Designing a minibinder against HypA, mutation by mutation

HypA is a bacterial nickel chaperone that helps hydrogenase enzymes mature. The target here comes from Pseudomonadota, and the binder has 70 residues.

Target sequence: MHEQHLMQDVMRQIESVASREQAGEILRVRVWLGALSHFSAASFTEHFRRLAAGSCMQNASLELTKSEDIHHPDAQGVIIESIDVSPPVAGREDTKMTCSRSREC

Starting binder: RRIGALALIPSPDDGYLAFQYREDENGEPAWFPLEYYPDGNRVEPRRLPDSDRWEVLLNGRVIAYLRRPR

Predicted starting complex, target first:
């Protein structure tokens, strides 16, 4: 269950950091997948979308790079290269979609 | 606006180690450990001199490397 556990923790860490930064929505997540990380681009996308539903990542674009270099020092890991966010915005419906209101984080 | 990078690396104990790339107190970017460590473990990212690479030390032993995020 390493990829399922890892994916849940990836999502938890992204939400935690975004919440601490008082982010509104997450707009884009850029991910580098190590060659030995046990994720394909397709499998990471599937897990990401399933876990992002109903969260501040629901509408985020996902940019993936899958490394094929098994000798890369980071080959077993996952690097979230960057997370682009909107600022928090009061009013409208932003509180439903912001990381700052999620208690499950 | 952009939040800094995160990294997750398998731990020898069947978990993972998590890091955030952010500025230290002097404004220099570095990897910092997050709160995913089993009790008693000491995790230290240490930058290699004149390099964009860090060693990840678990209890004094290098177990992995991290690069500057791009």
């Amino acid at each position: 269950m390493h990829e399922q556990h890892l994916m849940q923790d990836v999502m938890r860490q992204i939400e935690s950091v975004a919440s601490r930064e008082q982010a509104g929505e997450i707009l884009r997540v850029r991910v580098w997948l190590g060659a030995l990380s046990h994720f394909s681009a397709a499998s990471f996308t599937e897990h990401f979308r399933r876990l992002a539903a109903g969260s501040c990542m629901q509408n985020a674009s996902l940019e993936l790079t899958k490394s094929e270099d098994i000798h890369h020092p980071d080959a077993q890991g996952v690097i979230i290269e960057s997370i682009d966010v909107s600022p928090p915005v009061a009013g409208r419906e932003d509180t439903k979609m912001t990381c700052s209101r999620s208690r499950e984080c | 606006r952009r939040i800094g990078a995160l990294a997750l690396i398998p731990s020898p104990d069947d978990g993972y180690l998590a890091f955030q790339y952010r500025e230290d107190e002097n404004g220099e970017p570095a990897w910092f450990p997050l709160e995913y460590y089993p009790d008693g473990n000491r995790v230290e990212p240490r930058r290699l001199p004149d390099s964009d690479r860090w060693e990840v030390l678990l209890n004094g032993r290098v177990i992995a490397y991290l690069r500057r995020p791009r």

The site pairs a helical face of the target, including L6, D9, V10, Q13, V17 and E21, with an exposed strand edge running from V78 to V85. Binder residues 1, 3, 6 and 8 form backbone hydrogen bonds with that edge while their side chains reach toward the helix. Nothing here is measured: the structures are predictions, and each effect comes from comparing how the modelled interfaces score.

Each design is made from the best design so far and judged against it. Mutations always refer to the binder.

1. L8→E is predicted to destabilize the complex. Leucine lies against target L6, D9 and V10 and pairs with the backbone of V78. Glutamate keeps those contacts but brings a negative charge close to D9. Like-charge repulsion in a partly hydrophobic patch is the likely cost.

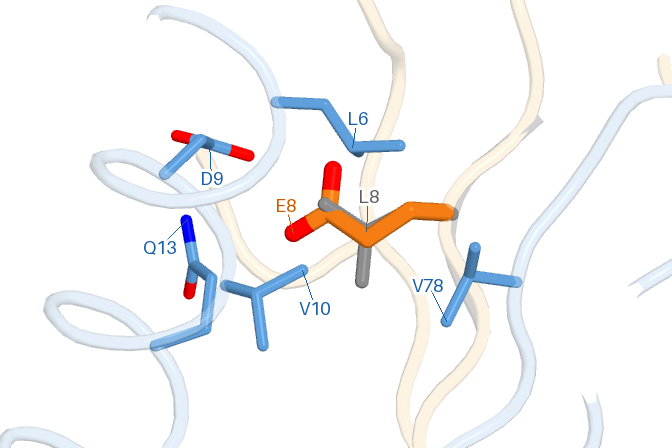
L8→E near target L6, D9, V10 and V78, with the old side chain in gray, the new one in orange and target residues in blue. These views use one predicted model apiece and draw its polar contacts as dashes; some don't hold up in repeat predictions, and the text doesn't count them.

2. A5→I scores below the starting design. The loop alanine rests on target E81, whereas isoleucine only grazes I80 and E81, and binder R67 loses its links to D74, I79 and E81. A bulky, branched residue may fit this loop poorly.

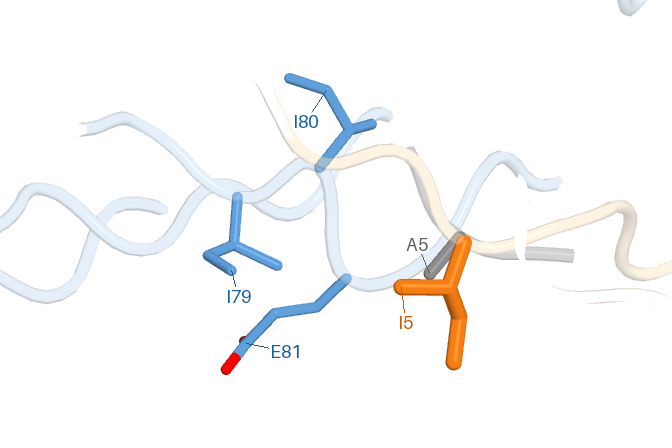
A5→I beside target I79, I80 and E81.

3. P69→Y is predicted to be neutral. Proline hardly reaches target E81, while tyrosine settles against I79. Elsewhere, binder R1 loses its salt bridge to E21, and binder I3 and L6 give up some packing, so gains and losses may cancel.

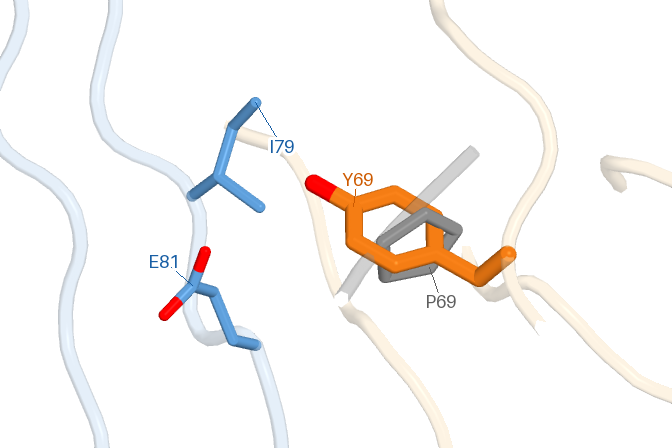
P69→Y with target I79 and E81.

4. G4→R is disfavored by the calculation. Glycine makes only a glancing contact with target I83. Arginine forms a salt bridge with E21, but binder R67 and R70 both let go of E81. An exposed ion pair often adds little, and the loop may need glycine's flexibility.

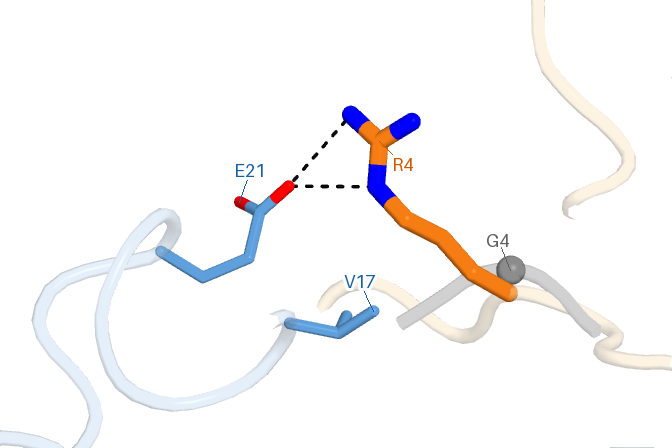
G4→R near target V17 and E21.

5. R53→K makes no appreciable difference to the prediction. Arginine leans on target P73, which lysine only brushes. Binder R67 and R70 again release E81, this time without a penalty, so their loss is a doubtful explanation for the earlier setbacks.

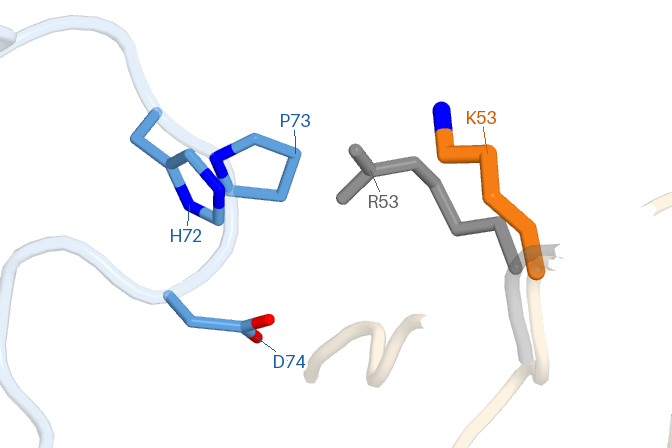
R53→K beside target H72, P73 and D74.

6. With L8→A, D14→N and Y16→R together, the design is far less likely to bind, by the model. No reliable pose emerges, so the new contacts are unknown. Previously, binder L8 covered target L6, D9 and V10, Y16 hydrogen-bonded to D9, and D14 skimmed H2. Removing both leucine and tyrosine could strip the helix of its cover, though the mutations cannot be judged separately.

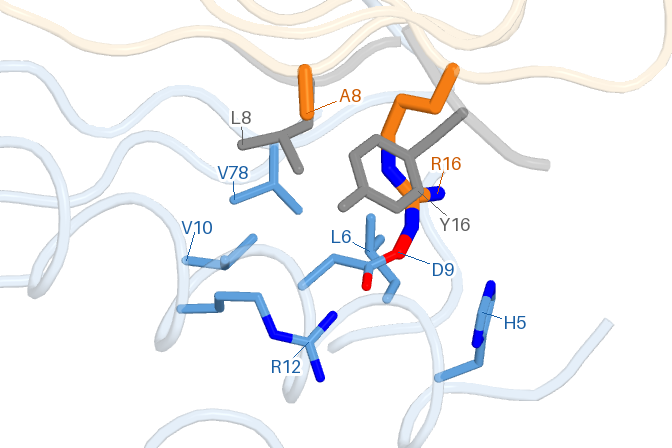
Y16→R and L8→A near target L6, D9, V10 and V78.

7. The combination of A7→S, L66→F and P69→G scores far below the starting design, and the model cannot place the binder with confidence. The original residues make only faint contacts, with target V78 and I79, D74, and E81 respectively. Those contacts do not explain the drop, which might reflect a disturbed binder fold.

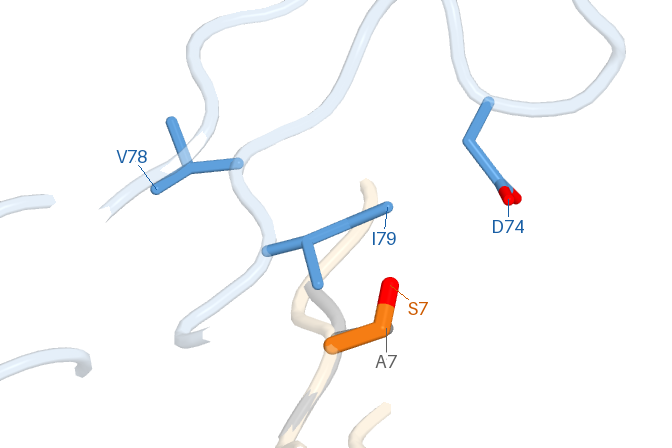
A7→S beside target D74, V78 and I79.

8. L8→F is predicted to stabilize the complex. Phenylalanine retains the backbone pairing with target V78 and the packing on L6 and V10, while trading D9 for Q13 and I80. The larger ring appears to span the gap between helix and strand better than leucine does. This becomes the best design so far.

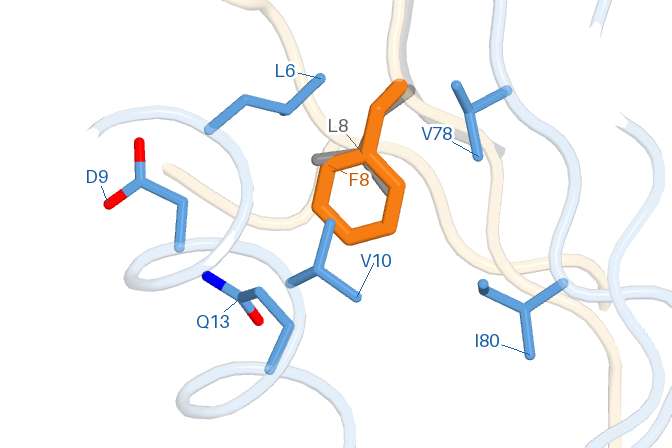
L8→F among target L6, V10, Q13, V78 and I80.

9. A5→P, L6→I and R70→Q are jointly favored by the calculation. Proline sits on target E81 as alanine did, and may stiffen the loop. Isoleucine keeps the packing and backbone pairing with I80, exchanging Q13 and I14 for V17, and its branched shape generally suits a strand. Glutamine loses arginine's hydrogen bond to E81 and finds no lasting partner. Nearby, binder F8 gains packing on V78, and Y16 on V10. No single mutation can take the credit, and all three carry forward with F8.

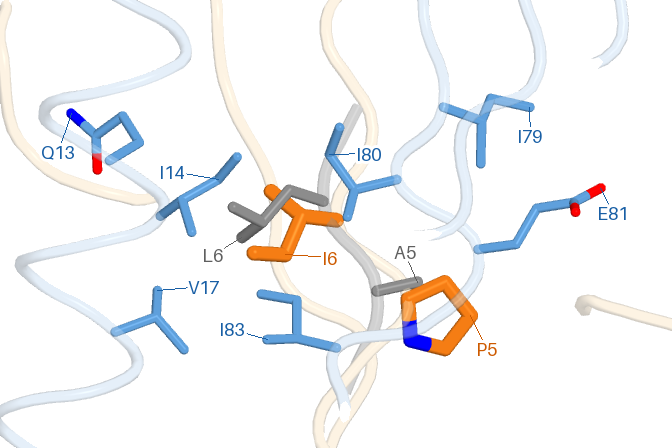
L6→I and A5→P near target Q13, I14, V17, I80 and E81.

10. P5→M is predicted to be deleterious. Methionine touches target I79 as well as proline's partner E81, but binder Q20 loses its hydrogen bond to E21. With isoleucine also disfavored here, a compact residue that supports the loop's shape seems more useful than extra reach.

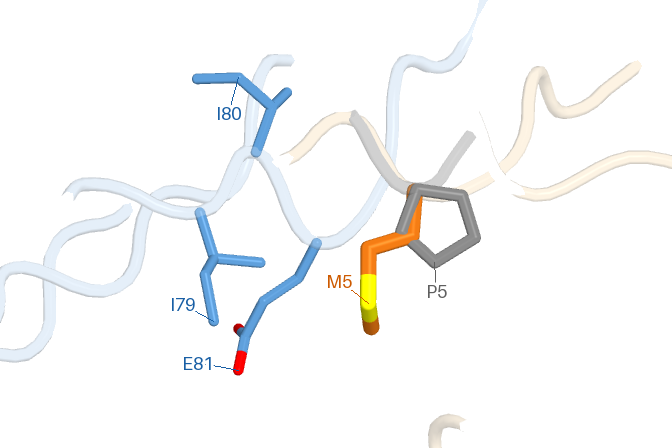
P5→M beside target I79, I80 and E81.

11. Making A7→D, L34→H and E35→D is predicted to destabilize the complex severely. Histidine keeps leucine's contacts with target Q13 and V17 and adds S16, and both H34 and D35 hydrogen-bond to Q13. However, D7 packs on I79, which alanine only grazed, and puts a negative charge near target D74. That repulsion, or the cost of burying polar groups, may outweigh the new bonds.

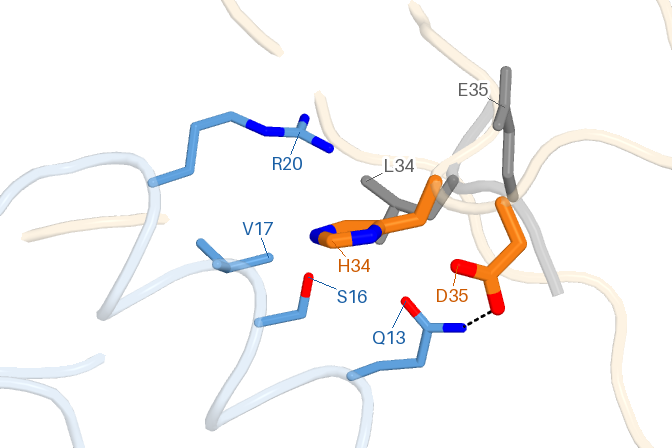
L34→H and E35→D near target Q13, S16 and V17.

12. R1→M, I6→F and E35→A give a design that scores far below the best design so far. Methionine preserves the contacts with target V85 but loses arginine's salt bridge and hydrogen bond to E21. Phenylalanine adds I83 to isoleucine's V17 and I80, and alanine drops a faint contact with Q13. Binder Y16, Q20 and L34 also lose contacts. The missing charge and crowding at position 6 are both plausible causes.

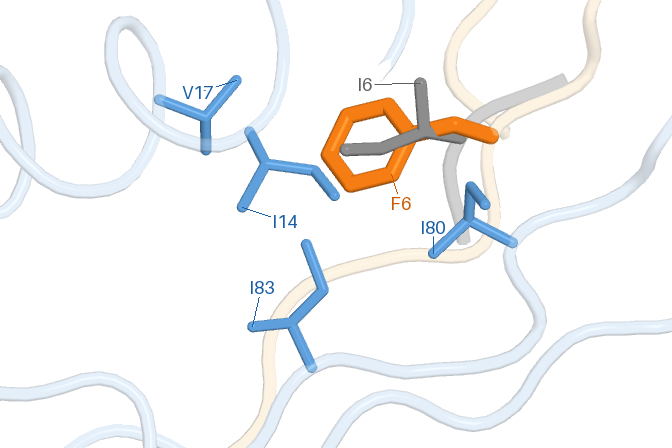
I6→F among target I14, V17, I80 and I83.

13. The calculation strongly disfavors I6→A, F8→W and L34→I in combination. Alanine keeps the backbone pairing but gives up all packing on target V17 and I80, and I34 also retreats from V17. Tryptophan gains target L6 and D9 while losing its packing on V78. The thinner cover over V17 may be the problem, so this is no verdict on tryptophan alone.

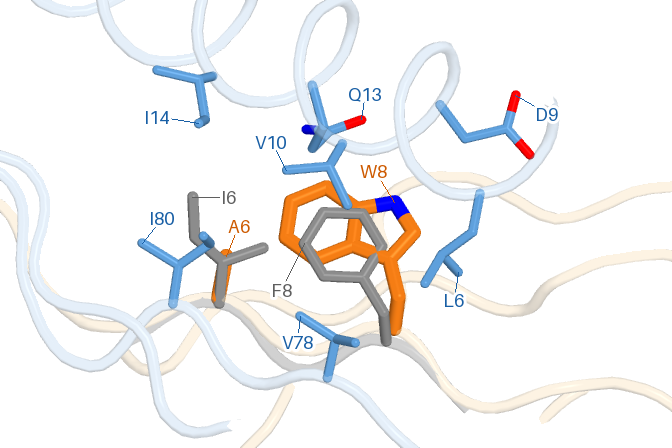
F8→W and I6→A near target L6, V10, Q13, V78 and I80.

14. P5→A, I6→L and F8→L are predicted to be highly deleterious together. They restore the starting sequence apart from Q70. Alanine still rests on target E81, and binder L6 adds Q13 and I14, but L8 no longer packs on Q13, V78 or I80. This suggests that the earlier gains depend on positions 5, 6 and 8 as a group, and that Q70 cannot supply them alone.

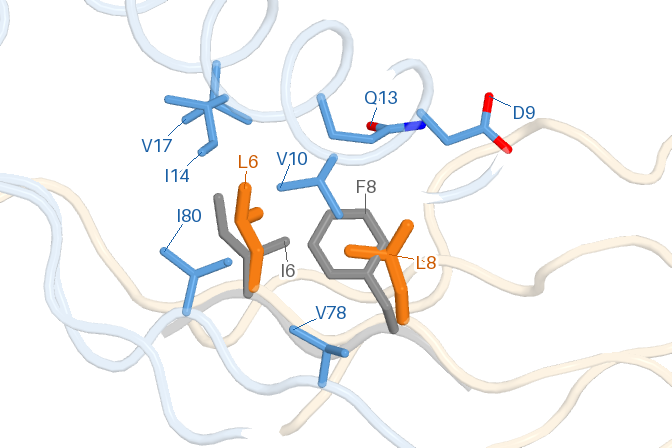
I6→L and F8→L among target V10, Q13, V17, V78 and I80.

15. G15→F, Y16→S and E35→D make the design less likely to bind, by the model. By now, binder Y16 lies against target L6, V10 and F39, and serine exchanges that packing for a hydrogen bond to D9. F15 and D35 find no stable partners, where their predecessors made only light contact. Losing the tyrosine ring is the likeliest cause, though it is not tested alone.

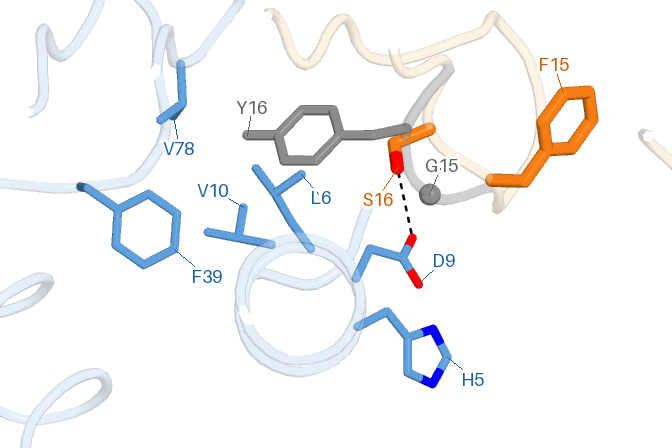
Y16→S and G15→F near target L6, D9, V10 and F39.

16. F8→V by itself is predicted to destabilize the complex sharply. Valine keeps the backbone pairing with target V78 and touches L6 and V10, but its side chain falls short of Q13, V78 and I80. Binder Y16 and Q20 lose contacts too. Hydrophobicity alone seems insufficient here without the size to bridge helix and strand.

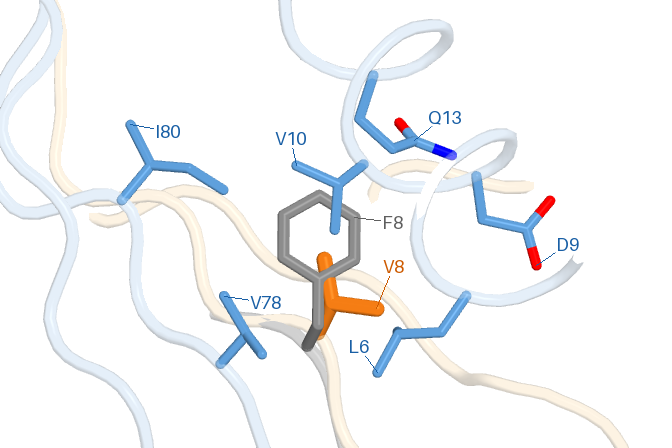
F8→V among target L6, V10, Q13, V78 and I80.

17. D14→N scores about level with the best design so far and is not kept. Aspartate skims target H2, and asparagine skims H2 and L6, so the charge seems unimportant at this fringe. That hints that the other mutations caused the drop in design 6.

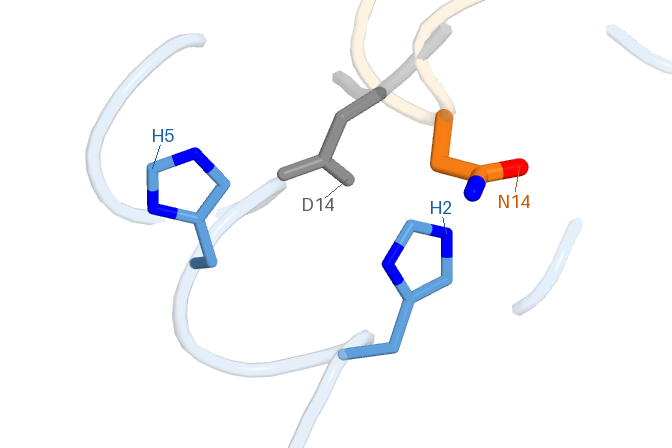
D14→N near target H2 and H5.

The best design overall is design 9, which carries A5→P, L6→I, L8→F and R70→Q. It scores far above the start, and its interface is predicted with confidence.

Final binder: RRIGPIAFIPSPDDGYLAFQYREDENGEPAWFPLEYYPDGNRVEPRRLPDSDRWEVLLNGRVIAYLRRPQ

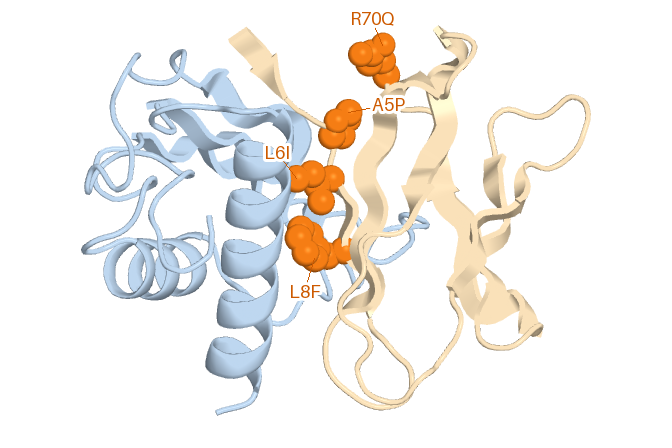
The final complex, with the target in pale blue, the binder in pale orange and the side chains that differ from the start as orange spheres.

For this target, the predictions favor a binder that pairs with the exposed strand and fills the hydrophobic groove between that strand and the helix. Position 8 gives the clearest evidence: phenylalanine, reaching target V10, Q13, V78 and I80, is preferred to leucine, valine or glutamate. Position 5 appears to suit a compact residue, proline or alanine, over isoleucine or methionine.

Support for the rest comes from combined mutations or modelled contacts. It points to a medium-sized hydrophobic residue such as isoleucine at position 6, against target V17 and I80, and an aromatic ring at 16, over target L6, V10 and F39. Binder I3 covers target A18 and V85, L34 covers V17, and R1 supplies a positive charge for E21. The conservative swaps at 14 and 53 matter little.

The predictions argue against acidic side chains near target D9 and possibly D74, arginine in place of binder G4, and shrinking the residues that fill the groove. They also caution against trading hydrophobic packing for a new hydrogen bond.